Interviewer: What surface does this nanobody cover on Gin, the inhibitor of sigma-G from Bacillales?

Designer: A helical stretch carrying both charged and hydrophobic side chains, plus neighbouring loops and strands. All the complexes are modelled, so structures and binding outcomes alike are predictions, not measurements.

Interviewer: Here are the sequences, numbered consecutively rather than by an antibody scheme.

Target: MVFCPFCEQGVVCKAKVKRLNKVIFICDECDTVWRTPEINDKVDCEPFDIYMEKYGIRGLWSELEDINRNW

Starting binder: QVQLQESGGGLVQAGGSLRLSCTTSGLTGSYFYISWFRQAPGEEREFVGAINWNGAFIDYADSVKGRFTISRDNAKNTFYLQMNSLKTEDTAVYYCAALVYSIRNPEYGPRYWGQGTQVTVSS

A model of the two together, with the target as the first chain:
């Protein structure tokens, strides 16, 4: 398990955005997204809403599949 | 107060090229994306491409990859959409949008839109 370095409450999950066929890493408490598996506070990350809405998609967890906490 | 204005639309023959501009203000010191979207009559708004604040991230819709290029004027507040090998299917109103955010405060995420610019590709 990888714990979120920002909120210190959540687990960072590996998931796929269904409509984009893109893999992301997302905290299950604060919804912070990393585009790569390097999970730290020094790597570029963004809110899930921002990640999704740059593509015109609402930032809803229902858009994710293959959610894995043990990646 | 973020503001965006598109320009450069027009009528062009299939196979031709156009360059759209998105002039921005109010983005200094922010994390953001500039995204291009398009909407044809009777259709939903469609993603075209996006670029982030420092240009390190650029992505495109599959339908335009290899034909469209997003770039930024380094000295300026202007983003470009270079559209080559245009097809009649590319006919739409094109919008630029800004998504402003903070890494530590996800409540910063307002979307700002330009008014749109018409691109018409004739056969």
């Amino acid at each position: 398990m990888v714990f979120c370095p920002f909120c210190e409450q959540g687990v960072v999950c590996k998931a796929k955005v269904k409509r984009l066929n893109k893999v992301i890493f997302i905290c299950d408490e604060c919804d912070t997204v990393w585009r790569t598996p390097e999970i730290n506070d020094k790597v570029d990350c963004e809110p899930f809403d921002i990640y999704m809405e740059k593509y015109g998609i609402r930032g809803l967890w229902s858009e994710l599949e293959d959610i894995n906490r043990n990646w | 107060q973020v503001q965006l204005q598109e320009s450069g639309g027009g009528l062009v023959q299939a196979g031709g090229s156009l360059r759209l501009s998105c002039t921005t203000s109010g983005l200094t010191g922010s994390y953001f994306y500039i995204s291009w979207f398009r909407q044809a009559p009777g259709e939903e708004r469609e993603f075209v491409g996006a670029i982030n604040w420092n240009g390190a991230f650029i992505d495109y819709a599959d339908s335009v990859k290899g034909r469209f290029t997003i770039s930024r004027d380094n000295a300026k507040n202007t983003f470009y959409l270079q559209m080559n090998s245009l097809k009649t299917e590319d006919t739409a109103v094109y919008y630029c949008a800004a998504l402003v955010y903070s890494i530590r405060n996800p409540e910063y995420g307002p979307r700002y839109w330009g008014q749109g610019t018409q691109v018409t590709v004739s056969s």

Each step edits the parent sequence, the best binder so far. Does Y101L+R104S+R111T make a better binder?

Designer: No, it's predicted to be poorer. In CDR3, Tyr101 lies against the target's Glu46, Pro47 and Ile50, while the smaller leucine reaches only Ile50. Thr111 trades a salt bridge to the target's Glu53 for a hydrogen bond, and Ser104 loses a faint contact. The binder also shifts, so blame is hard to assign.

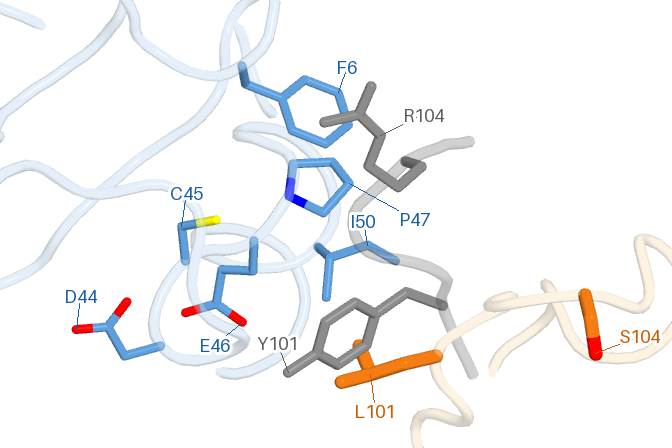
Y101L+R104S near the target's Phe6, Glu46, Pro47 and Ile50, with old side chains gray, new ones orange and target residues blue. Only one of the repeated predictions is pictured each time, with dashes for its possible hydrogen bonds; the text goes by what most predictions agree on, which may be fewer bonds.

Interviewer: Does E107R+Y108D impair binding?

Designer: Yes, severely: the prediction finds no reliable placement for the binder. Neither original CDR3 residue touches the target consistently, so lost contacts don't explain it.

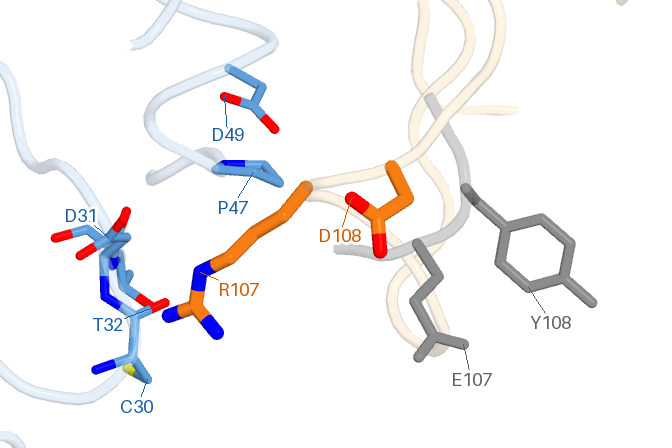
E107R+Y108D laid onto the parent's pose, near the target's Pro47 and Asp49.

Interviewer: Does I103P+R104L+R111H render the binder less effective?

Designer: No, it's predicted to be more effective, and becomes the parent sequence. His111 rests against the target's Glu53, hydrogen bonding where arginine made a salt bridge. Pro103 and Leu104 both reduce contact with the target's Phe6. Proline might stiffen CDR3, but the contacts don't explain the gain.

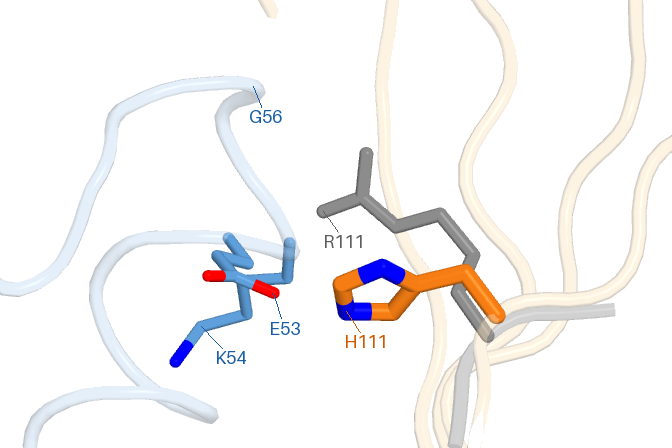
R111H beside the target's Glu53, Lys54 and Gly56.

Interviewer: Does Y33I+F57I strengthen the hold on the target?

Designer: No, predicted binding is much weaker, with no dependable pose. Tyr33 in CDR1 hydrogen bonds to the target's Arg35 and Glu46 and presses against Ile50 and Lys54. Phe57 in CDR2 lies against the target's Arg35 and Lys54. Isoleucine offers neither a hydroxyl nor a flat ring for those long side chains.

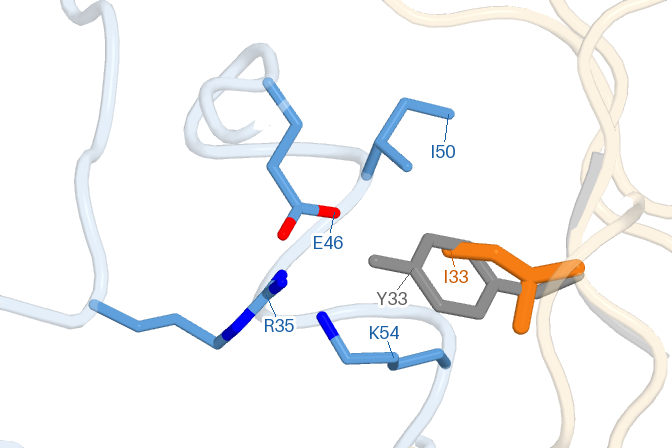
Y33I laid onto the parent's pose, among the target's Arg35, Glu46, Ile50 and Lys54.

Interviewer: Is the A50N+Y101W version a better binder?

Designer: No, it's computed to be far poorer, and it docks differently. Ala50 in CDR2 just grazes the target's Lys54, whereas asparagine hydrogen bonds to Glu53. Trp101 keeps the target's Pro47 but leaves Ile50 for Phe6 and Thr32. The larger side chains may not fit the original arrangement.

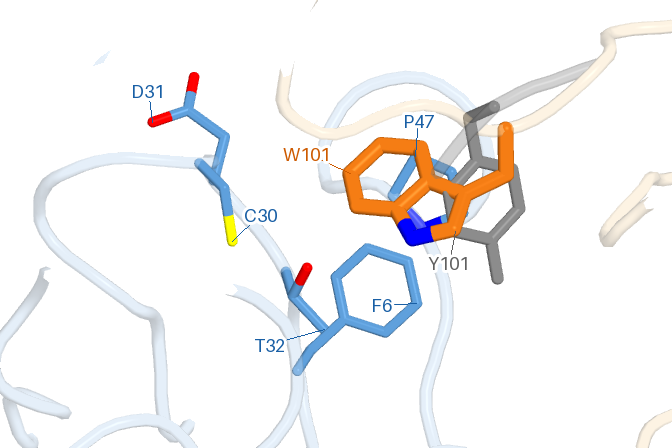
Y101W near the target's Phe6, Thr32 and Pro47, with the old binder laid onto the new pose.

Interviewer: Does S35A+D59G harm binding?

Designer: Yes, badly in the model, which yields no trustworthy pose. Ser35 in CDR1 hydrogen bonds to the backbone of the target's Lys54. Asp59 in CDR2 makes a salt bridge to the target's Lys22 and a hydrogen bond to Tyr55. Neither replacement side chain can make such bonds.

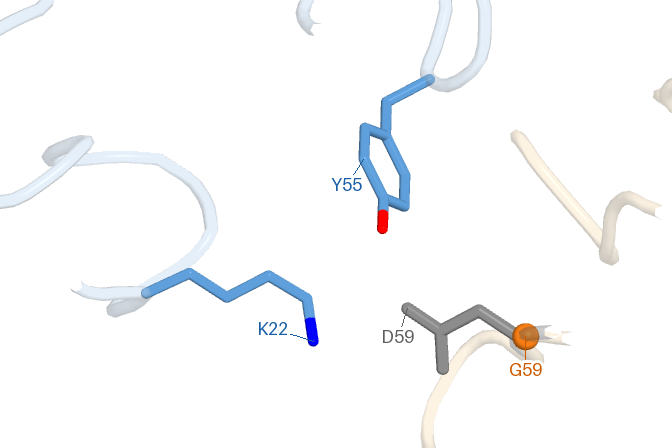
D59G laid onto the parent's pose, facing the target's Lys22 and Tyr55.

Interviewer: Does F57Y+Y101L leave the binder less effective?

Designer: Yes, far less by prediction, and its placement is uncertain. The binder's Phe57 gains a hydroxyl near the target's Arg35 and Lys54, while Tyr101 loses the ring covering the target's Pro47 and Ile50. Either could be responsible.

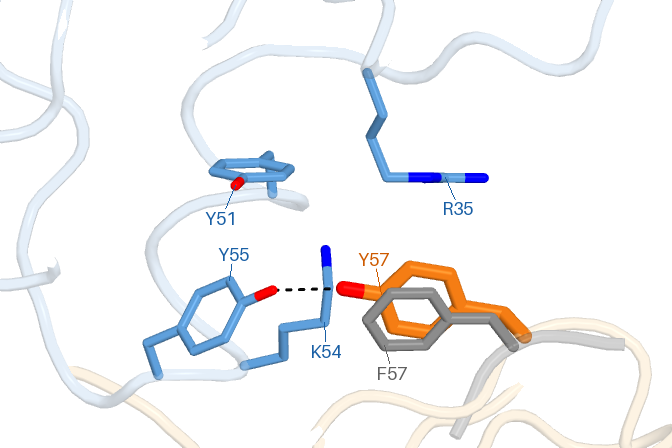
F57Y near the target's Arg35, Tyr51, Lys54 and Tyr55.

Interviewer: Does Y31N+F57I tighten the binder's grip?

Designer: No, the modelled grip is much weaker. Asn31 in CDR1 loses tyrosine's contact with the target's Val43. Ile57 only brushes the target's Arg35 and leaves Lys54, suggesting it can't cover what the ring does. Framework Phe47 also loses the target's Lys54, and Tyr101 loses Pro47.

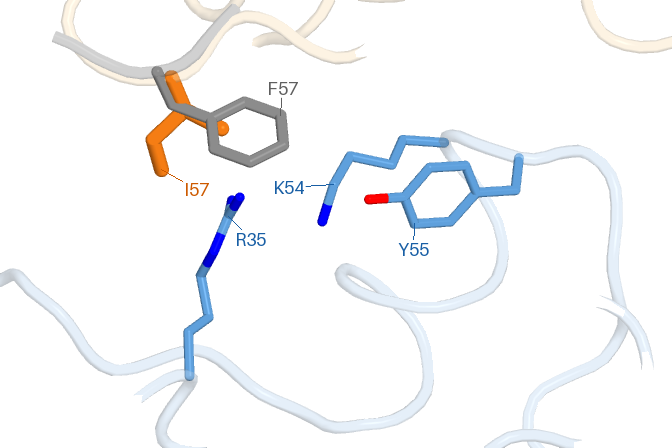
F57I beside the target's Arg35, Lys54 and Tyr55.

Interviewer: Does S35A+F57L give a better binder?

Designer: No, a far poorer one is expected, with no convincing pose. The binder's Ser35 hydroxyl and Phe57 ring both engage the target's Lys54, so removing them together plausibly loosens one anchor twice over.

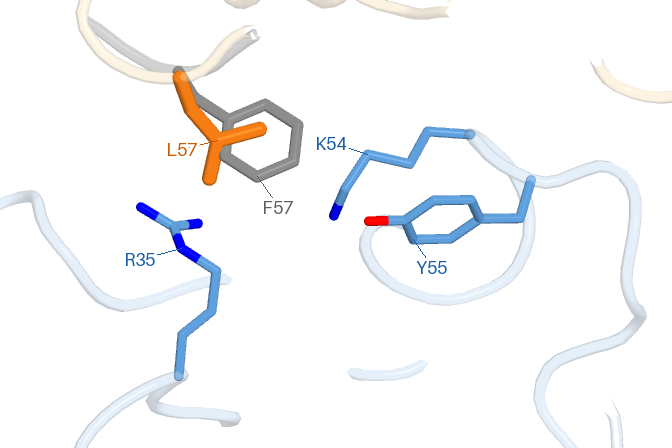
F57L laid onto the parent's pose, by the target's Arg35, Lys54 and Tyr55.

Interviewer: Does S35Q+Y108L impair binding?

Designer: Yes, predicted binding is impaired. The longer Gln35 hydrogen bonds to the target's backbone at Glu53 as well as Lys54. But Leu108 drops the contact that Tyr108 makes with the target's Asp49 in this parent, and the binder's Tyr101 and His111 lose Pro47 and Glu53 respectively. An extra bond needn't mean a better fit.

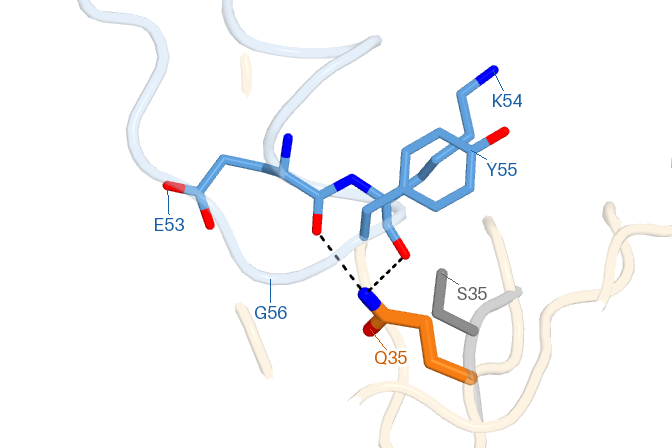
S35Q beside the target's Glu53, Lys54, Tyr55 and Gly56.

Interviewer: Does Y108D+H111T make the binder less effective?

Designer: No, more effective by prediction, so both edits carry forward. Yet Asp108 puts a negative charge beside the target's Asp49, and Thr111 hardly reaches Glu53, which histidine bonds to. The binder's Ser35 gains packing against the target's Lys54, while Leu99 in CDR3 loses Ile50. These contacts don't readily explain the improvement.

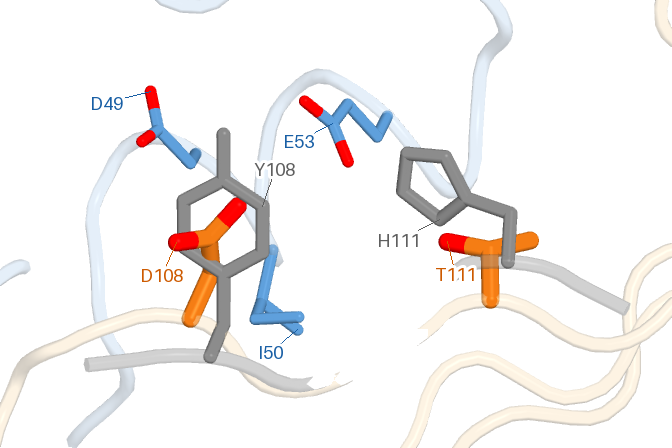
Y108D+H111T near the target's Asp49, Ile50 and Glu53.

Interviewer: Does P106S+E107R strengthen binding?

Designer: Yes, it's predicted to, giving a new parent sequence. Glu107 only skims the target's Pro47, but arginine lies against Ile50 and forms salt bridges with Asp49 and Glu53, suiting that acidic helix face. Ser106, like proline, makes little contact. The binder's Asn105 settles against the target's Cys45, Glu46 and Pro47, and Asp108 leaves Asp49. E107R+Y108D fares badly in the starting binder, so the surrounding loop evidently matters, perhaps including freedom gained by losing Pro106.

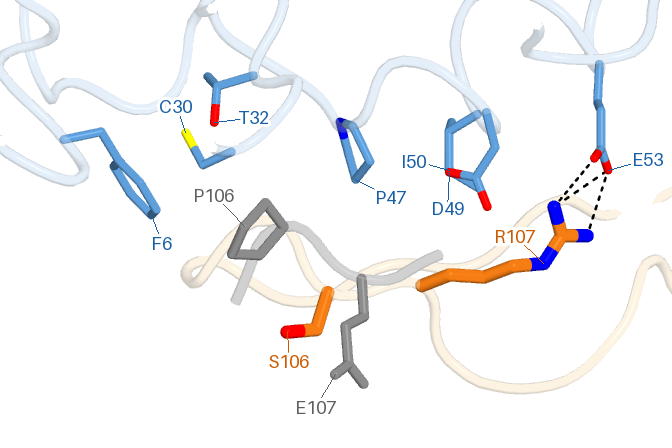
P106S+E107R near the target's Pro47, Asp49, Ile50 and Glu53.

Interviewer: Is the S35T+A50M+Y101N version a better binder?

Designer: No, it's predicted to be far poorer, with no well-defined pose. Thr35 and Met50 add bulk where serine and alanine meet the target's Lys54, possibly crowding it. Asn101 removes the ring lying across the target's Glu46, Pro47 and Ile50.

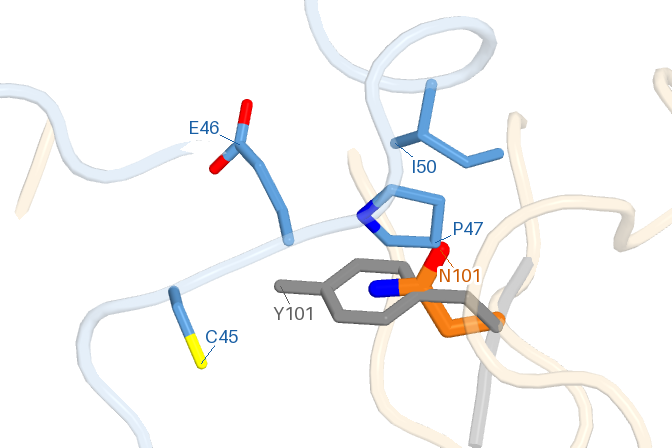
Y101N laid onto the parent's pose, near the target's Glu46, Pro47 and Ile50.

Interviewer: Does Y101I+R107Y impair binding?

Designer: Yes, heavily in the model. Ile101 keeps only Ile50 of tyrosine's target partners. Tyr107 touches the target's Ile50 and Glu53 but, being uncharged, forfeits both salt bridges. The binder's Tyr33, Ser35 and Phe47 lose packing too, suggesting the loosening spreads.

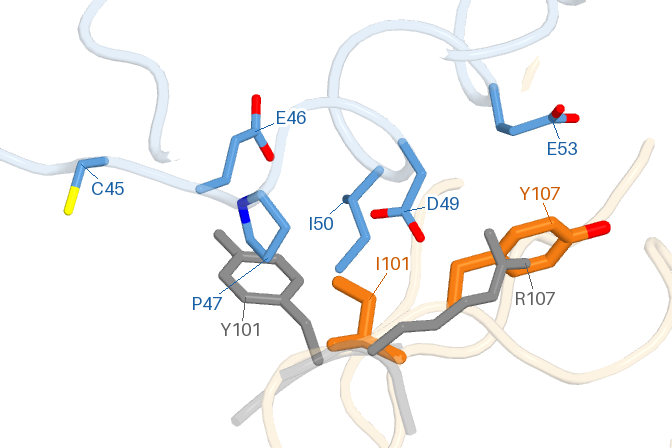
Y101I+R107Y by the target's Pro47, Asp49, Ile50 and Glu53.

Interviewer: Does F57Y+S106H render the binder less effective?

Designer: Yes, it's expected to be far less effective. Tyr57 keeps the ring's contacts with the target's Arg35 and Lys54 and adds a hydrogen bond to Tyr55. His106, like serine, merely grazes the target's Pro47. Nothing in those contacts accounts for the drop.

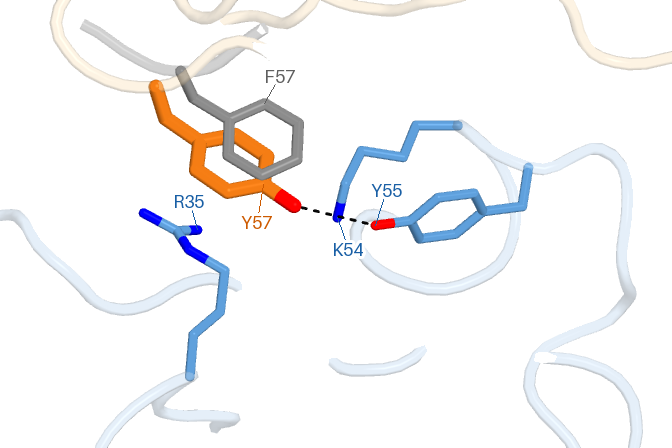
F57Y beside the target's Arg35, Lys54 and Tyr55.

Interviewer: Does Y33D+V100I strengthen the hold?

Designer: No, the computed hold is much weaker. Asp33 gains a salt bridge to the target's Lys54, but loses tyrosine's hydrogen bonds and sits near Glu46, which probably repels it. Ile100 in CDR3, like valine, scarcely meets the target's Ile50. The binder shifts, and its Phe57 loses the target's Lys54.

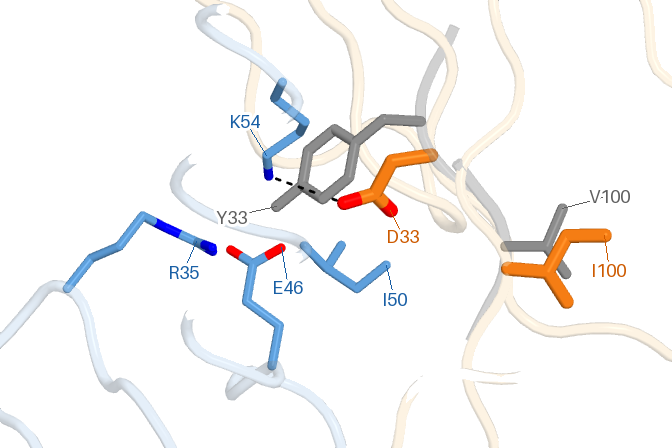
Y33D+V100I near the target's Arg35, Glu46, Ile50 and Lys54.

Interviewer: Which design comes out best overall?

Designer: The one carrying I103P+R104L+P106S+E107R+Y108D+R111T, all in CDR3. It's predicted to bind far better than the start, with a confidently modelled interface.

Final binder: QVQLQESGGGLVQAGGSLRLSCTTSGLTGSYFYISWFRQAPGEEREFVGAINWNGAFIDYADSVKGRFTISRDNAKNTFYLQMNSLKTEDTAVYYCAALVYSPLNSRDGPTYWGQGTQVTVSS

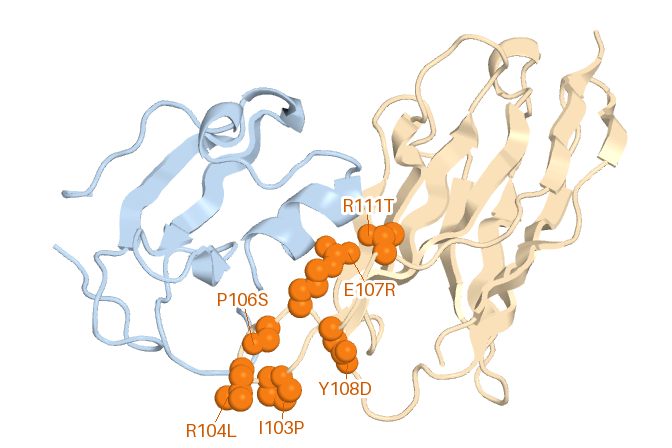
The final complex, target pale blue and binder pale orange, with side chains that differ from the start as orange spheres.

Interviewer: So what does this target want from a binder?

Designer: The predictions favor surrounding the target's Lys54 with the binder's Tyr33, Phe47, Phe57 and Leu99, plus a small Ser35 bonding to its backbone. Tyr33's hydroxyl serves the target's Arg35 and Glu46, and Tyr101's ring covers Pro47 and Ile50. Framework Phe37 and Phe47 lie against the target's Tyr55, while acidic Asp59 pairs with Lys22.

In CDR3, they favor positively charged Arg107 facing the target's Asp49 and Glu53, with small polar Thr111 bonding to Glu53 and Asn105 to Thr32.

They disfavor replacing the binder's rings at 33, 57 and 101, even with other rings at the latter two, altering Ser35, enlarging Ala50, or removing the charge at Asp59 or Arg107. Since edits always come in combination, these preferences are inferences, and no single edit is proven responsible.